# Shaping a minibinder for a DUF45 protein

How does a small helical protein grip a surface that is both charged and greasy? This site, on a DUF45 domain-containing protein from Thermoprotei, mixes arginines, histidines and hydrophobic side chains across helices, strands and loops. Covering them sheds water, but any polar group buried in the process needs a new partner.

The target, possibly one domain of a longer protein: MRDRSLESFKEVIKKILDAYRLQLGVDEDVKIKIRRYRTRAAFSNIKTKTIYINKELLDLGEETLKYLILHELIHIKLNTKYHNGEFHSILSRFISPEEITIIRRNISERLLKIKS

The starting 68-residue binder: RRRLRRRSDYYDDELVFEEAVIRAAAAAGVDPDEALRQLVEVAESIPDDGPEAQDEAVGRFLERLLAR

Computed backbone of the complex, before any changes:
């Protein structure tokens, strides 16, 4: 059961990644890895084009996965670790600031086990 | 110069805990601005290419803050 659930999440992640890669014009292959972090939601290695997603966040819903994948993919697209104006311009085309606020709150509550 | 004070040009979004730290600090009777400064200091004490070490150090800081 757990192995099938993880494989199911990997299929969803690949679908989301491929859709955003198409929309952003990222033709390079992008790798996904699942790792556990205490305090990071996701991470990208821009040089290796690898997105790491925190295993503890996989079951927070598809909207959380969309946010995490998009957020890290923009770093790869722009070849920068920083959240400059272009980063925010691209991100806001897909996810509203209000939705981002809710998603980020859910992430922090899960990782800190804080109930609002 | 405040790296965590700028939303647009600093990658503080990878530390998604700003709101949670403010709430936890207030509940613990700690100045929220001071707690955020300490979080930045802990995170910046670890090299950028050491994400696991940074993750552990930040996690220990948050545990201490939340335990108060």
């Amino acid at each position: 059961m757990r192995d099938r659930s993880l494989e199911s999440f990997k299929e969803v992640i690949k679908k989301i990644l491929d859709a955003y890669r198409l929309q952003l014009g990222v033709d390079e292959d992008v790798k996904i890895k699942i790792r556990r972090y205490r305090t990071r939601a996701a991470f990208s290695n821009i040089k290796t084009k690898t997105i790491y997603i925190n295993k503890e966040l996989l079951d927070l819903g598809e909207e959380t996965l969309k946010y995490l994948i998009l957020h890290e993919l923009i770093h790869i697209k722009l070849n920068t670790k920083y959240h400059n104006g272009e980063f925010h311009s691209i991100l806001s085309r897909f996810i509203s600031p209000e939705e981002i606020t809710i998603i980020r709150r859910n992430i922090s509550e899960r990782l800190l086990k804080i109930k609002s | 110069r405040r790296r965590l004070r700028r939303r647009s040009d600093y990658y503080d979004d990878e530390l998604v805990f700003e709101e949670a730290v403010i709430r936890a600090a207030a509940a613990a009777g700690v100045d929220p601005d001071e707690a955020l400064r300490q979080l930045v200091e802990v995170a910046e004490s670890i090299p950028d290419d050491g994400p696991e070490a940074q993750d552990e150090a930040v996690g220990r800081f948050l545990e201490r803050l939340l335990a108060r």

All structures and outcomes here come from modelling, and none has been checked by experiment. Each step edits the working design, the best one up to that point, and is compared with it. The starting binder has no reliably modelled position on the target.

## Helix 3 and the binder residues edited with it

Step 1. What do G59K and L66F, both in the binder's helix 3, do?

Prediction: The pair is disfavored by the calculation. Lysine generally suits a helix better than glycine, and phenylalanine offers a broad nonpolar face, but the binder finds no dependable placement before or after. The working design stays as it is.

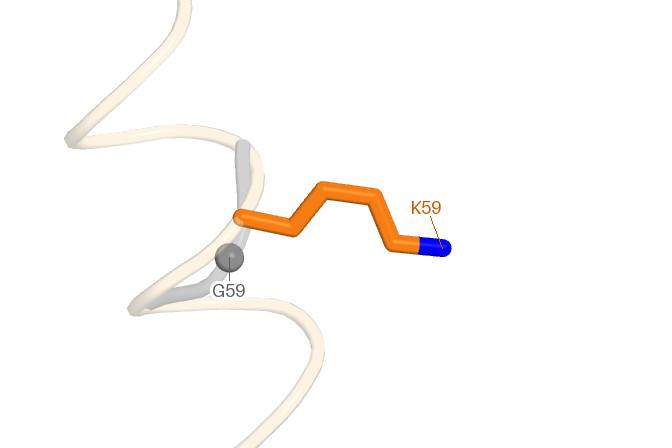
G59K, with the old binder laid onto the new pose and the old side chain gray, the new orange and target residues blue, though none is near enough to draw here. Dashes in these pictures mark polar contacts in a single prediction; the text goes by what most predictions agree on, which may be fewer bonds.

Step 2. How do S8N, in the binder's opening loop, and E63Y and L66M, in helix 3, fare?

Prediction: They come out behind and are dropped. An acid gives way to an aromatic ring, alongside two milder swaps. With the docking still uncertain, no contact can account for the decline.

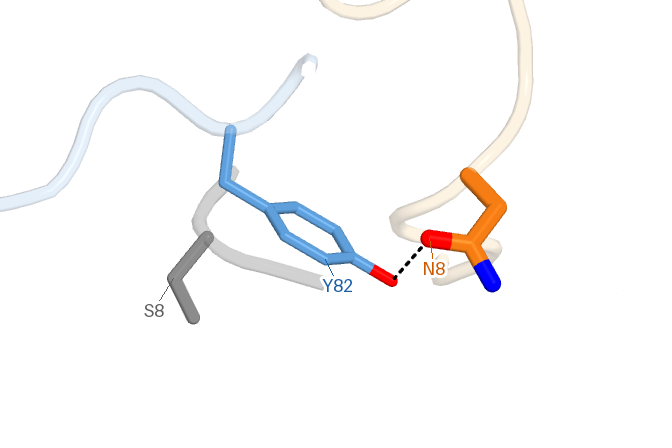
S8N and target Y82, with the old binder laid onto the new pose.

Step 3. What happens with V16Q in helix 1 and D55H in helix 3?

Prediction: This variant is predicted to bind worse and is set aside. It gives up a small hydrophobic side chain and a negative charge. Either could matter, but neither design settles on the target well enough to tell.

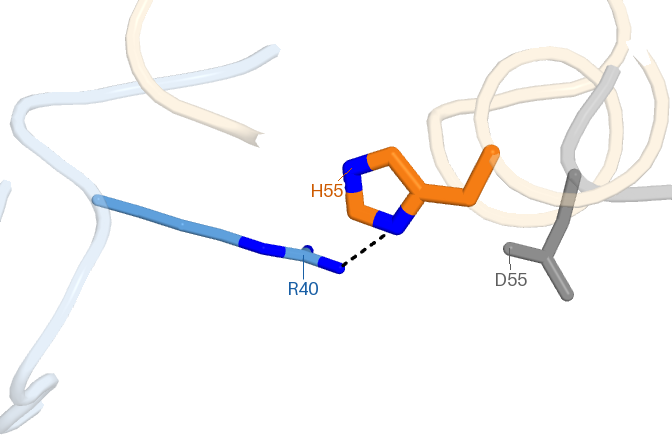
D55H and target R40, with the old binder laid onto the new pose.

Step 4. What about E56A and G59P, close together in helix 3?

Prediction: The predicted effect is negative, so neither is kept. Proline lacks the backbone NH that a helix needs for hydrogen bonding and may distort this one. That is an inference from general chemistry, since the binding geometry remains unresolved.

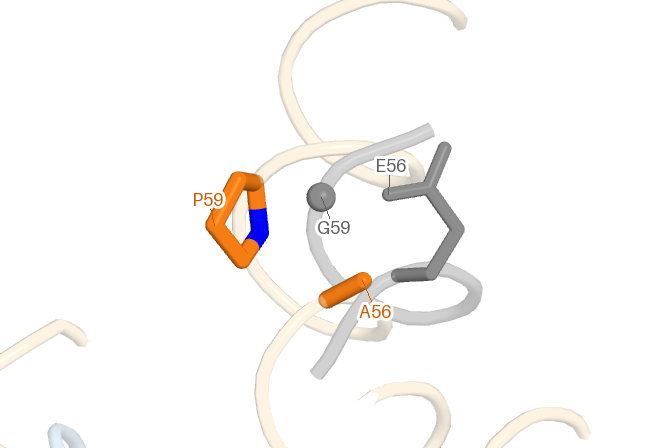
G59P and E56A, with the old binder laid onto the new pose and no target residue near enough to draw.

Step 5. How does the binder respond to Y10R in helix 1 and D55N in helix 3?

Prediction: The edits are expected to reduce affinity and are discarded. Both make the binder more positive, which may suit an arginine-rich site poorly, although there are still no trustworthy contacts to inspect.

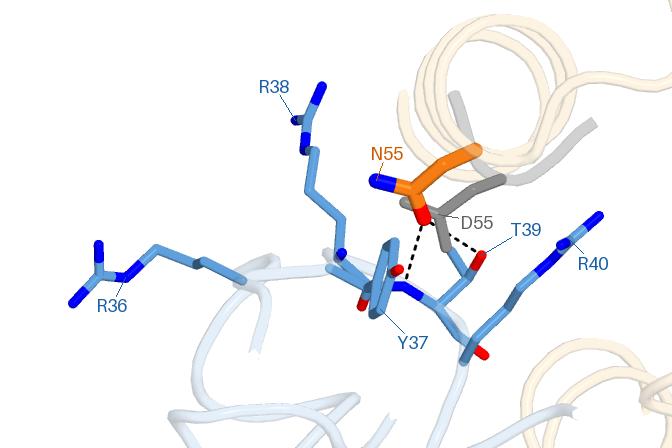
D55N beside target R36, Y37, R38, T39 and R40.

Step 6. What follows from A27R in helix 1 and V58M in helix 3?

Prediction: The pair is strongly favored by the calculation and enters the working design. The binder now adopts a defined position. Its M58, longer and more flexible than valine, just brushes target T39, while its R27 has no consistent partner. Such sparse contacts do not explain so large a gain, and neither edit can be credited alone.

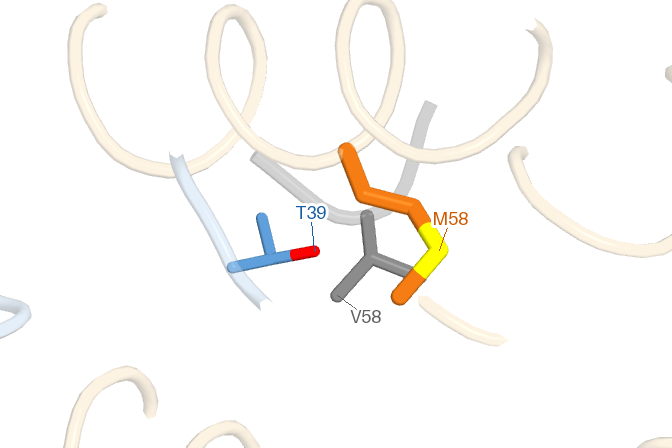
V58M beside target T39.

## Helix 1 and the loop leading into it

Step 7. What comes of Y10W and V16Y, both in helix 1?

Prediction: The variant falls far behind and is dropped. Beforehand, binder Y10 rests on target F43, and binder V16 nestles against target R104, I107 and S108. With both side chains enlarged, the model can no longer place the binder reliably. Crowding is plausible, but it could arise at either position.

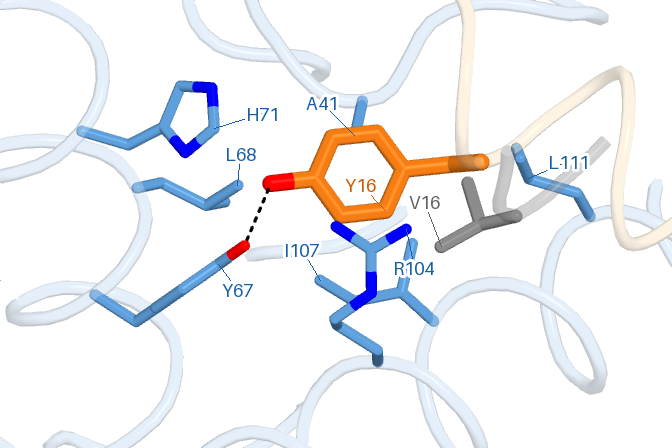
V16Y among target A41, Y67, H71, R104, I107 and L111.

Step 8. What is the effect of D12N and D13N in helix 1, with E52R in helix 3?

Prediction: They are predicted to bind worse and are not carried forward. The binder's two aspartates only graze the target, D12 at H71 and H83 and D13 at A42. The asparagines engage more closely: both hydrogen-bond to target E72, with N12 lying against target H71 and H75 and N13 against target A41. Binder R52, however, loses the contact that E52 makes with target Y37.

That loss, or the added positive charge facing a basic site, may outweigh the new bonds. A busier interface need not be a better one.

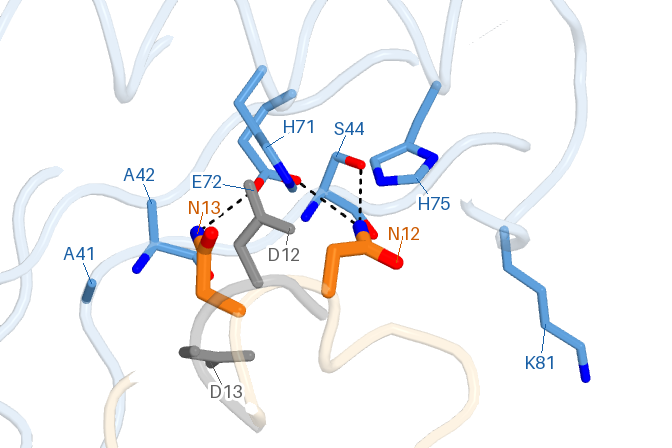
D12N and D13N near target A41, A42, H71, E72 and H75, with the old binder laid onto the new pose.

Step 9. How do D9P and L15E, both in helix 1, play out?

Prediction: They are expected to enhance affinity, and both are adopted. Binder D9 has no lasting partner, whereas P9 sits against target N45 and K47 and forms a backbone-to-backbone hydrogen bond with target I46. Proline is often well tolerated at the start of a helix. Binder E15 turns leucine's faint contact with target R104 into a salt bridge. Either change could supply the gain, which comes despite binder F17 leaving target L111 and binder E52 leaving target Y37.

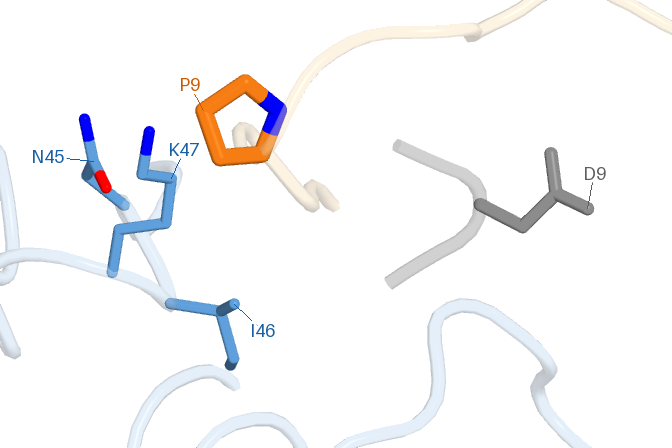
D9P beside target N45, I46 and K47, with the old binder laid onto the new pose.

## Helices 1 and 3 against the target's helices and loops

Step 10. What do V16H in helix 1 and L62R in helix 3 bring?

Prediction: The predicted effect is strongly negative, and the working design is unchanged. Binder V16 lies against target R104, I107 and S108, while binder L62 lightly meets target R38, L111 and L112. With both replaced, the placement becomes unreliable. Larger polar groups need room and partners, which this variant may fail to provide.

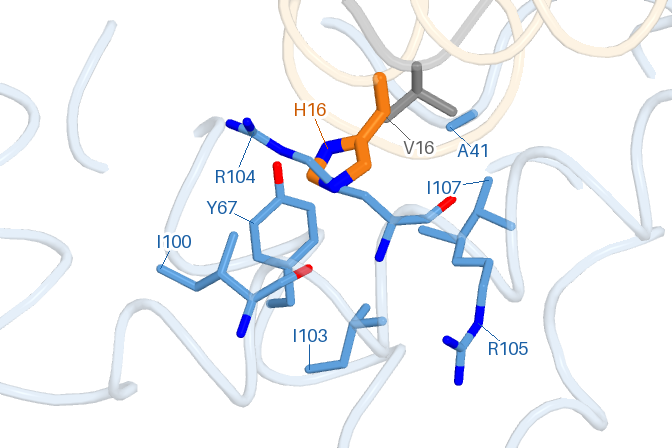
V16H near target A41, Y67, R104 and I107, with the variant laid onto the earlier design's pose.

Step 11. What is the result of R6L in the opening loop and V16M in helix 1?

Prediction: The pair is heavily disfavored by the calculation and is left out. Binder position 6 stays clear of the target with either side chain. Binder M16 retains valine's contacts with target R104 and I107 and makes a backbone hydrogen bond to target S108. Elsewhere, binder P9 lets go of target N45, I46 and K47, while binder F17 regains target L111 and binder E63 bonds to target S116. These mixed changes leave the size of the drop unexplained.

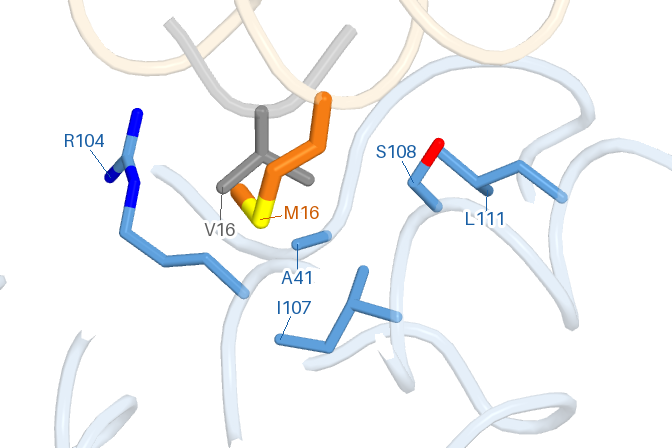
V16M among target A41, R104, I107, S108 and L111.

Step 12. What happens when E14Y in helix 1 accompanies V16H and L62R?

Prediction: The trio comes out ahead and joins the working design. The binder shifts on the target. Where binder E14 only skims target H83, Y14 lies along target T39 and R40 and hydrogen-bonds to R40. Binder H16 fits among target A41, Y67, H71, R104 and I107, bonding to Y67 and R104. Binder R62 leans on target R38 and T39 and donates hydrogen bonds to the backbone of target L111, L112 and I114. Binder D12 gains a bond to target H75, while the contacts of binder P9 with target N45, I46 and K47 disappear.

This variant differs from that of step 10 only by E14Y, so the tyrosine makes the difference in this combination. It probably supports an arrangement in which the histidine and arginine can satisfy their polar groups.

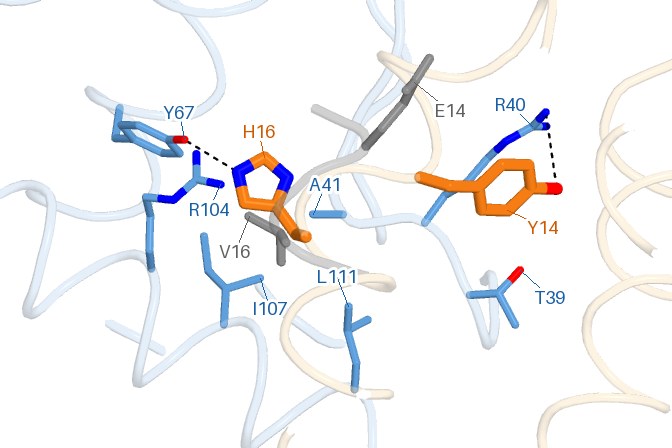
V16H and E14Y among target T39, R40, A41, Y67, R104 and I107.

Step 13. Where do R27F in helix 1 and E52A in helix 3 lead?

Prediction: The variant is predicted to bind much worse and is discarded. In the working design, binder R27 now forms a salt bridge with target E109, and binder E52 hydrogen-bonds to target Y37. Neither replacement can make those bonds, and the docking becomes uncertain. These polar links probably help locate the two helices, though their separate worth is unknown.

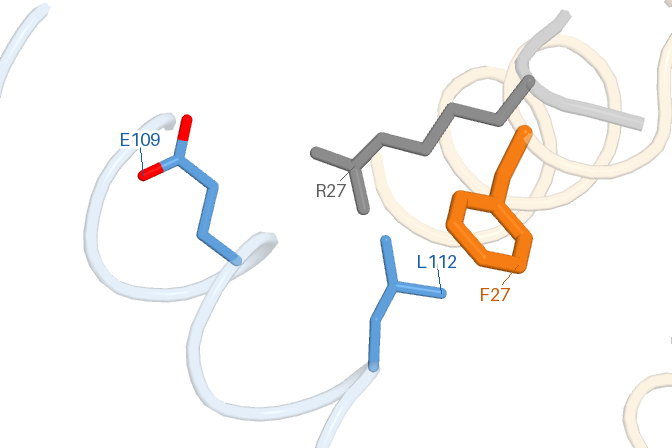
R27F beside target E109 and L112.

Step 14. How do Y10M and F17Y, both in helix 1, affect the binder?

Prediction: They are expected to reduce affinity sharply, and neither is retained. Binder M10 loses tyrosine's light contact with target R40, while binder Y17 rests on target T39 just as phenylalanine does. A larger change occurs at binder D12, which leaves target H75 and bonds to the backbone of target Y82. The loss of that histidine contact may contribute, as may an added hydroxyl with no evident partner.

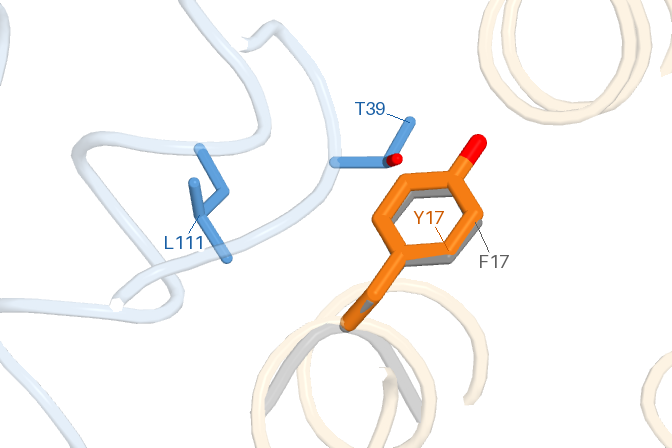
F17Y beside target T39 and L111.

Step 15. What do Y10H and E15I, again in helix 1, do?

Prediction: The pair is favored by the calculation and is carried forward. Binder H10 gives up the faint contact with target R40. Binder I15 still lies against target H83 and R104, but forfeits glutamate's salt bridge to R104 and its hydrogen bonds to target H71 and H83. Meanwhile, binder D12 gains a bond to target H71 and binder E63 pairs with target R38, although the links from binder D12 to target K81 and binder H16 to target R104 loosen.

Isoleucine may cover this patch without the cost of burying a charge. That remains an inference, since the two edits are not separated.

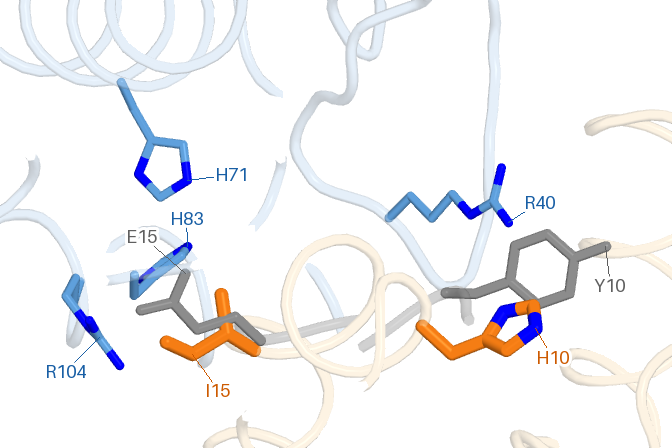
E15I and Y10H with target R40, H71, H83 and R104.

Step 16. What results from H16F in helix 1 and E63A in helix 3?

Prediction: The variant comes out far behind and is dropped. In the working design, binder H16 touches target A41, Y67 and I107 and hydrogen-bonds to Y67. Binder E63 pairs with target R38 and rests on target S116. Phenylalanine keeps a ring but cannot form that hydrogen bond, and alanine cannot form the salt bridge. The binder loses its defined position, perhaps through either loss or both.

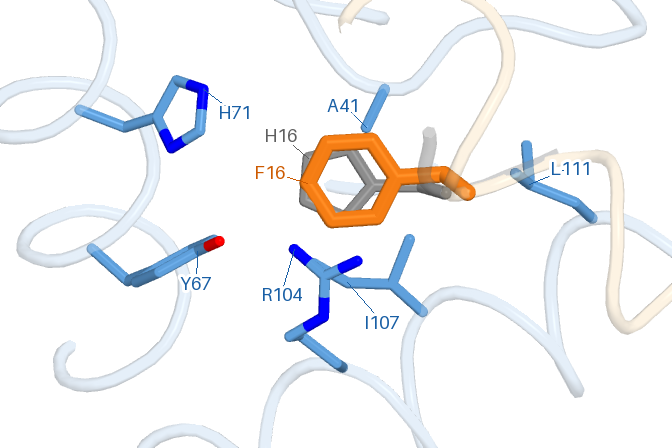
H16F among target A41, Y67, H71, R104, I107 and L111.

## The whole interface

The best design overall comes from step 15. It is predicted to bind far better than the starting binder, with a confidently modelled interface, and differs from it by D9P, Y10H, E14Y, L15I, V16H, A27R, V58M and L62R.

Its sequence: RRRLRRRSPHYDDYIHFEEAVIRAAARAGVDPDEALRQLVEVAESIPDDGPEAQDEAMGRFRERLLAR

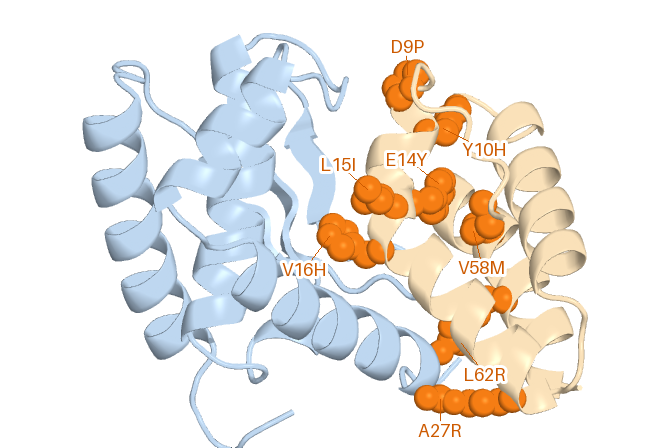
The final complex, with the target pale blue, the binder pale orange and the side chains that differ from the start as orange spheres.

What does this target want from a binder? The predictions favor two helices that combine close packing with well-placed polar groups. On binder helix 1, they favor tyrosine at 14 against target T39 and R40, the only edit isolated by a comparison. Alongside it, they favor histidine at 16 to bond with target Y67, and isoleucine at 15 over target H83 and R104.

Charged binder residues complete this face in the model. D12 bonds to target H71, H75 and H83, D13 pairs with target R40 and K81, E19 with target R104, and R23 and R27 with target E109. The binder's small A20 and A24 lie against target L112.

On binder helix 3, the favored arrangement has acids at 52, 55, 56 and 63 addressing target Y37, R38 and T39. Methionine at 58 covers target T39, and arginine at 62 reaches the target backbone at L111, L112 and I114.

The predictions argue against stripping polar partners from binder positions 27, 52 and 63, adding positive charge indiscriminately, or placing proline in the middle of helix 3. They also discourage enlarging position 16 without support from its neighbors. Because every variant carries several edits, these preferences hold best as combinations.